# Mutations in a minibinder against a SnoaL-like protein

The target was a SnoaL-like protein from Aliidiomarina.

Target sequence: MSMSSQDDVIQSLKNFYAKMEEANVDELNRVYADNVAFSDPVHRVDGLPALKTYLVNSIKNVSYCHFDFTHQLLNSEGGYLTWQMRFAHPKIQRGEEVVVPGVTQLKFTADGARILEHTDYYDMGAMVYEHVPVMGWLTNQVKSRMKN

Starting binder: DLVSLPFIAVTATQLIERFMADPNFTPNEIQDTEDTVDLLKEKRDEDPDLTDQQRQLIEELIAVLEAILEANQ

Predicted complex (target, then binder):
């Protein structure tokens, strides 16, 4: 198995996400397997055609969405990338930049030529999906401050 | 055009965390919270593809943000 094949895939991934609003979605043909499983804290997407549609729709009307990749820990099977996502949308925070730190977990295809699994973790969806009773508790804490 | 749920949800979470650190919001933070509630309600009412879990997330975020707004009246 060639590590240079995996290095090429990772570089293509980073190039696509560096400036998503400028990226050509067809470049993902060199990044993801046709049967990729993609998830983030709020969505699960199966297959490369559906992933392309999801990514295009997700950044519709954003001013920009840029991933700044900071660290990686990878082996022949997959691993982790850390990043800062910087985005702006006219309807969010008066158009000001929002910065979201996060982690992407990857699994390569057996030949190392493509990404088979891509899972994003960032502070929000994972906590909420797994801990709905915690959100109810949090709502009550906020409301209790109002009563006093 | 509906804003993607992850962007709205991240923004809502940052507002909640901001409130928990210091419950006194500036006028801009009040505006940001109101705008985020509006986006969540628009998503809830107009996105036909939401799962039950996504609908539950949206409703909980609305409830918390509206409580934050009430606390800052």
């Amino acid at each position: 198995m060639s590590m240079s094949s995996q290095d090429d895939v990772i570089q293509s991934l980073k190039n696509f996400y560096a400036k998503m609003e400028e990226a050509n979605v067809d470049e993902l043909n060199r990044v993801y397997a046709d049967n990729v499983a993609f998830s983030d804290p709020v969505h699960r997407v199966d297959g490369l055609p559906a992933l392309k549609t999801y990514l295009v729709n997700s950044i519709k009307n954003v001013s920009y969405c840029h991933f700044d990749f900071t660290h990686q820990l990878l082996n022949s099977e997959g691993g982790y990338l850390t990043w800062q996502m910087r985005f702006a949308h006219p309807k969010i925070q008066r158009g000001e930049e929002v910065v979201v730190p996060g982690v992407t977990q990857l699994k390569f295809t057996a030949d190392g030529a493509r990404i088979l699994e891509h899972t994003d973790y960032y502070d929000m969806g994972a906590m909420v999906y797994e801990h709905v009773p915690v959100m109810g508790w949090l709502t009550n804490q906020v409301k209790s401050r109002m009563k006093n | 055009d509906l804003v993607s749920l992850p962007f709205i949800a991240v923004t809502a979470t940052q507002l909640i965390e901001r409130f928990m650190a210091d419950p006194n919001f500036t006028p801009n933070e009040i505006q940001d919270t109101e705008d985020t509630v509006d986006l969540l309600k628009e998503k809830r009412d107009e996105d036909p593809d939401l799962t039950d879990q996504q609908r539950q997330l949206i409703e909980e975020l609305i409830a918390v943000l509206e409580a934050i707004l009430e606390a800052n009246q």

Every structure and every effect on binding described here came from computation, not experiment.

## Valine in place of Met20

Checked in silico, valine in place of Met20 looked neutral, and the starting design remained the current lead. This first-helix position only grazed the target, at Val142 and Arg145 before and Leu138 afterward, so there was probably little to lose.

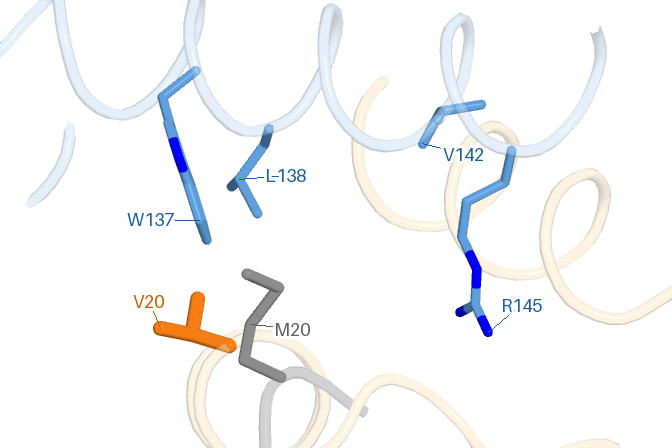
Valine in place of Met20 near target Leu138, Val142 and Arg145, with the old side chain gray, the new one orange and target residues blue. Here and below, any dashes link polar atoms that lie close in one sampled model; the text follows the consensus of the predictions, so the two can differ.

## Proline in place of Ile16

The binder was changed by proline in place of Ile16, and severe impairment of binding was predicted. Isoleucine had made no steady target contact, yet the mutant could not be placed reliably. Proline lacks the backbone NH needed for helical hydrogen bonding and probably disrupted the first helix.

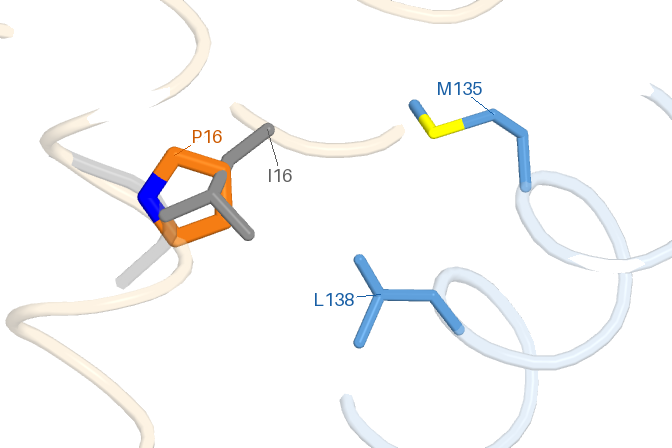
Proline in place of Ile16, overlaid on the earlier pose, near target Met135 and Leu138.

## Tyrosine in place of Val3

With tyrosine in place of Val3, the modelled binder held the target far less firmly. Valine, in the N-terminal loop, had rested against target His89. The mutant's placement was uncertain, so crowding by the larger ring is only a possible explanation.

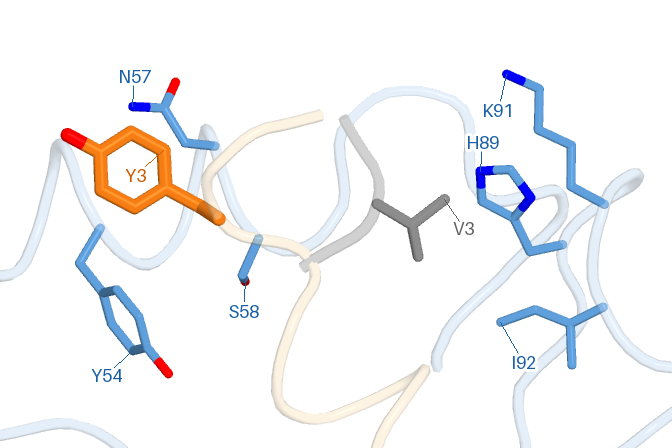
Tyrosine in place of Val3, overlaid on the earlier pose, near target Ser58, His89 and Lys91.

## Isoleucine in place of Ala9

What isoleucine in place of Ala9 produced was weaker predicted binding. Alanine had nestled against target Met124, whereas isoleucine touched Val42 instead. This face of the first helix may have sat too close to the target for a branched side chain.

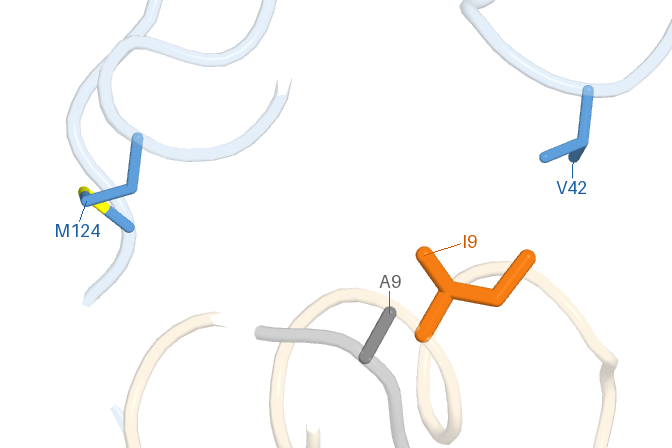
Isoleucine in place of Ala9, with target Val42 and Met124.

## Aspartate in place of Gln54

On a computed first look, aspartate in place of Gln54 seemed to hurt binding. Glutamine, on the third helix, had hydrogen-bonded to the backbone of target Val42. Aspartate, shorter and unable to donate to a carbonyl, bonded to target His43 instead, and binder Pro6 lost touch with that histidine. The exchange was apparently a poor one.

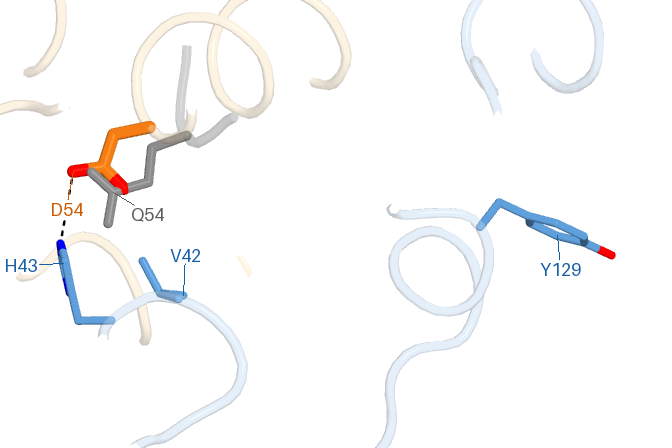
Aspartate in place of Gln54, with target Val42 and His43.

## Isoleucine in place of Val64

Tested computationally, isoleucine in place of Val64 made no real difference. This third-helix position traded target Thr139 for the hydrophobic Val134, Met135 and Leu138, while binder Gln56 lost target Val132. The changes may have cancelled, and the starting design stayed the current lead.

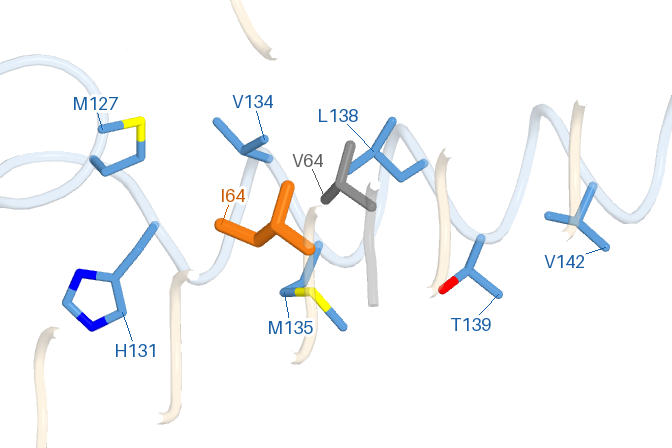
Isoleucine in place of Val64, with target Val134, Met135, Leu138 and Thr139.

## Methionine in place of Ala71

Methionine in place of Ala71 had no net effect on predicted binding. Near the end of the third helix, the longer side chain kept target Met146 and added Val142 and Lys143. Binder Gln56 and Val64 lost contacts, however, perhaps offsetting the gain.

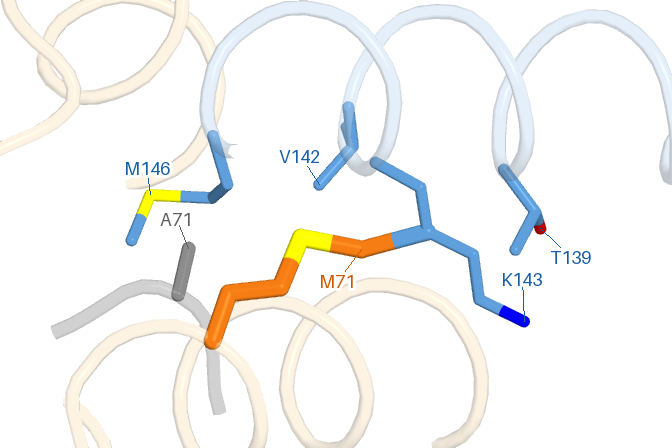
Methionine in place of Ala71, with target Val142, Lys143 and Met146.

## Arginine in place of Glu17

With arginine in place of Glu17, the binder was predicted to hold the target more firmly, and this mutant became the current lead. Glutamate on the first helix had faced the like charge of target Asp123. Arginine turned that repulsion into a salt bridge, the likeliest source of the gain. Binder Thr13 also acquired a hydrogen bond to the backbone of target Gly125.

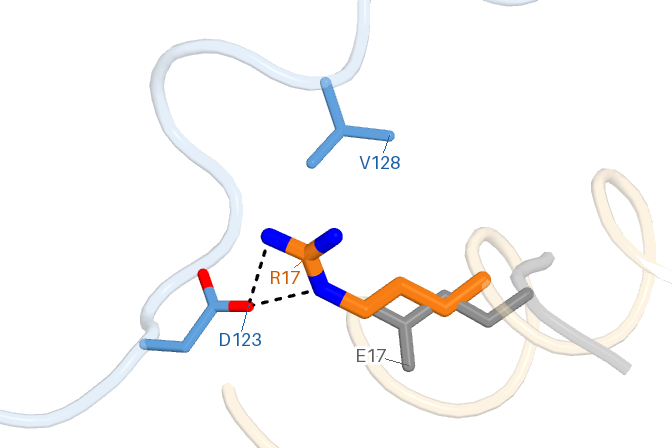
Arginine in place of Glu17, with target Asp123 and Val128.

## Serine in place of Gln14

What serine in place of Gln14 produced, in the model, was much weaker binding. Glutamine had reached from the first helix to hydrogen-bond with the backbone of Val99, in a target strand. Serine, though also polar, made no steady contact, presumably because it was too short.

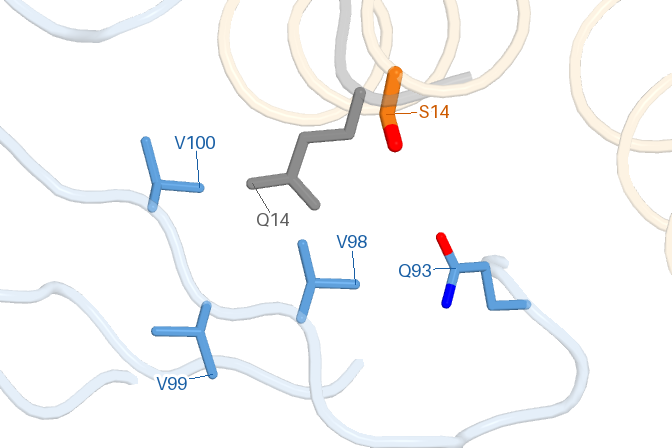
Serine in place of Gln14, with target Val98, Val99 and Val100.

## Methionine in place of Phe7

By calculation, methionine in place of Phe7 seemed neutral for binding and was not kept. The ring had projected from the first helix against target Val62, Cys65, Met85 and Phe87. Methionine retained all but Met85, suggesting that this patch needed hydrophobic bulk more than aromaticity.

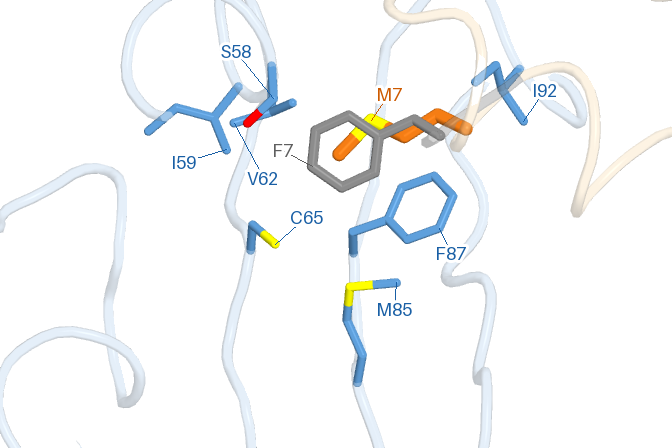
Methionine in place of Phe7, with target Val62, Cys65, Met85 and Phe87.

## Leucine in place of Val10

Checked in silico, leucine in place of Val10 looked like a major downgrade. Valine, on the first helix, had fitted among target Phe87, Val100, Tyr122 and Met124. Leucine lost Phe87, and binder Thr13 lost its bond to target Gly125. A snug site may have been unable to take the larger side chain without shifting the helix.

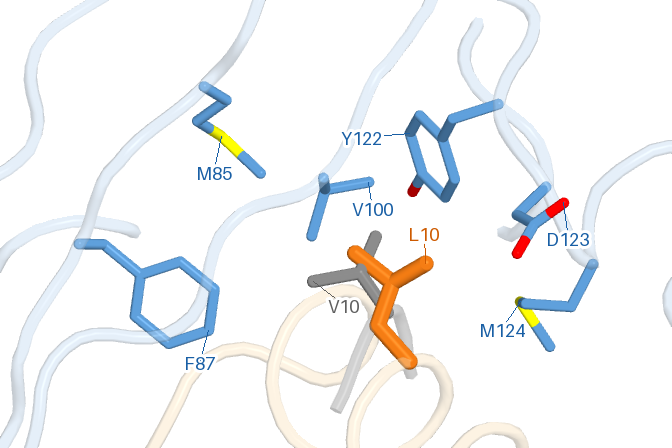
Leucine in place of Val10, with target Phe87, Val100, Tyr122 and Met124.

## Glutamine in place of Met20

The binder was changed by glutamine in place of Met20, and predicted binding improved, making this mutant the current lead. Methionine had no steady target contact in the preceding design, while glutamine lay against target Trp137. A long polar side chain may have suited this margin, where valine had brought nothing. The gain came despite losing the bond between binder Thr13 and target Gly125.

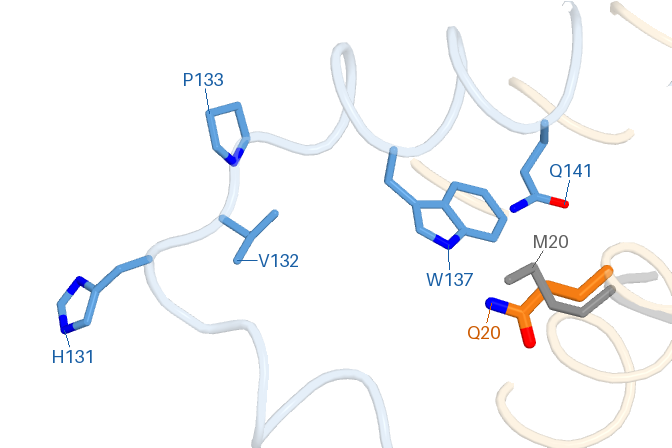
Glutamine in place of Met20, with target Trp137 and Gln141.

## Isoleucine in place of Val64, with Arg17 and Gln20 present

With isoleucine in place of Val64, the modelled binder held the target about as firmly as the current lead did. Valine had made no steady contact here, and isoleucine merely brushed target Leu138. The mutation was not retained.

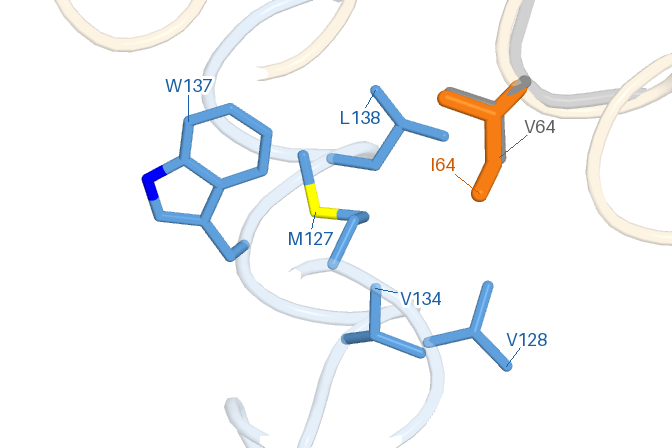
Isoleucine in place of Val64, with target Val134, Trp137 and Leu138.

## Lysine, isoleucine, tyrosine and isoleucine in place of Pro6, Thr36, Lys43 and Val64

Together, lysine in place of Pro6, isoleucine in place of Thr36, tyrosine in place of Lys43 and isoleucine in place of Val64 produced tighter predicted binding. All were carried into the current lead.

Position 6, on the first helix, moved from target Val42 and His43 to Tyr122, where lysine's aliphatic stem could lie against the ring. The other positions had lacked steady contacts. On the second helix, Ile36 now met target Ile92, and Tyr43 grazed target His43. On the third, Ile64 settled against target Tyr129, Val134 and Trp137. Added hydrophobic packing plausibly helped, but no single mutation could be credited, and Ile64 alone had been neutral.

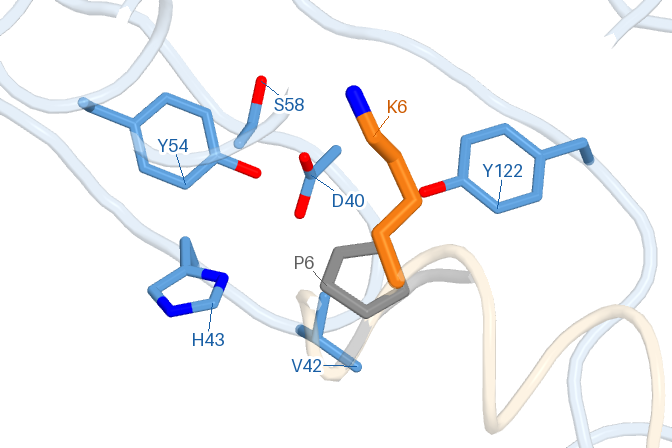
Lysine in place of Pro6, with target Val42, His43 and Tyr122.

## Alanine, valine, leucine and methionine in place of Leu5, Phe7, Arg17 and Glu70

In the model, alanine in place of Leu5, valine in place of Phe7, leucine in place of Arg17 and methionine in place of Glu70 jointly seemed to hurt binding badly. On the first helix, Ala5 kept only a glancing contact with target Val42. Val7 touched target Phe87 and Ile92 but lost Val62, Cys65 and Met85. Leu17 met target Met127 and gave up the salt bridge to Asp123. On the third helix, Met70 gained target Met146. Lost bulk and charge pairing probably outweighed the gains, though their shares could not be separated.

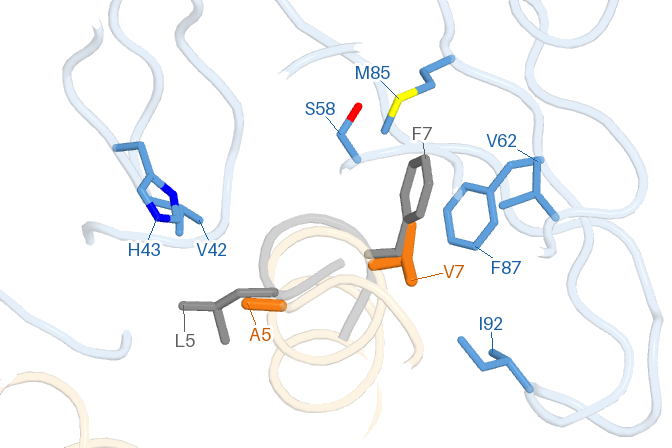
Valine in place of Phe7 and alanine in place of Leu5, with target Val42, Val62, Met85 and Phe87.

## Isoleucine in place of Asp32

Tested computationally, isoleucine in place of Asp32 looked like a step down. Aspartate, on the second helix, had touched target Gln93 and formed a salt bridge with Arg94. Isoleucine touched both but could not pair with the charge, and binder Asn28 also lost Arg94. Packing apparently could not replace the salt bridge.

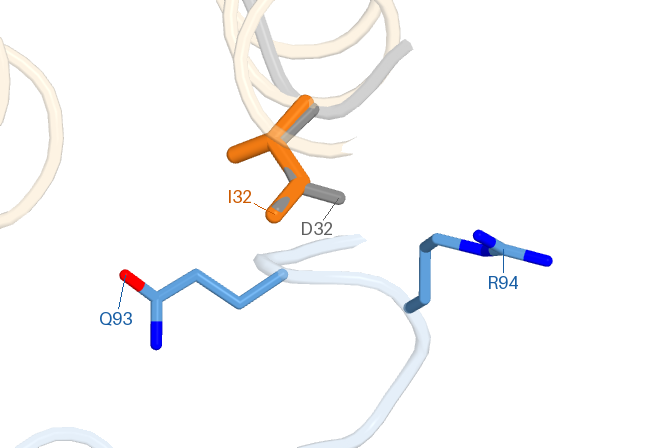
Isoleucine in place of Asp32, with target Gln93 and Arg94.

## Histidine in place of Gln54

Histidine in place of Gln54 had no net effect on computed binding, so the current lead stood. Unlike aspartate, histidine preserved the hydrogen bond to the backbone of target Val42, which suggested that this bond mattered. It also leaned on target Val42 and His43, while binder Lys6 lost target Tyr122.

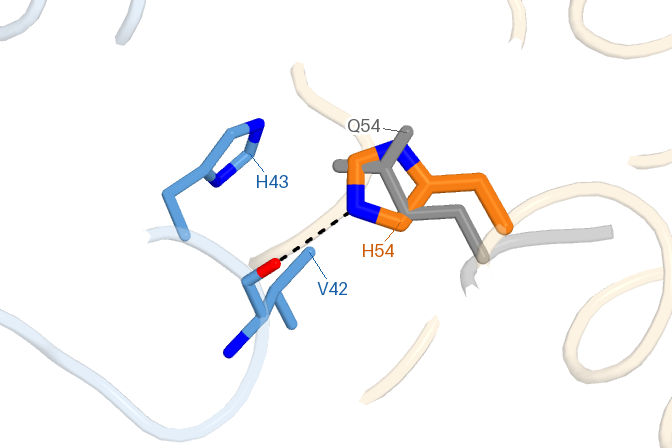
Histidine in place of Gln54, with target Val42 and His43.

## The best design

The best design carried Lys6, Arg17, Gln20, Ile36, Tyr43 and Ile64. It was predicted to bind far better than the starting design, with a confidently modelled interface.

Final binder: DLVSLKFIAVTATQLIRRFQADPNFTPNEIQDTEDIVDLLKEYRDEDPDLTDQQRQLIEELIAILEAILEANQ

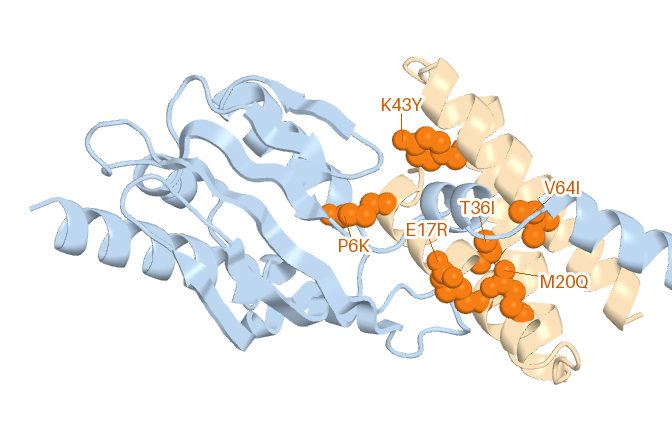
The final complex, with the target pale blue, the binder pale orange and the mutated side chains as orange spheres.

## What this target wants from a binder

The predictions favored an interface carried by the binder's first helix. They called for a large hydrophobic residue at position 7, against target Val62, Cys65, Met85 and Phe87, but compact ones nearby: alanine at 9 against target Met124, and valine at 10 among target Phe87, Val100 and Tyr122.

Around this core, they favored binder Arg17 opposite target Asp123 and binder Asp32 opposite target Arg94. Positions 14 and 54 did best with side chains able to hydrogen-bond to the target backbone at Val99 and Val42, respectively: glutamine at 14, and glutamine or histidine at 54.

Glutamine was favored at 20, although its contact with target Trp137 did not persist in the final model. Binder Lys6, Ile36, Tyr43 and Ile64 were supported only as a group, and enlarging 64 or 71 alone brought no predicted gain. The predictions argued against proline at 16, extra bulk at 3, 9 or 10, short polar residues at 14 or 54, and trading salt bridges for hydrophobic contact.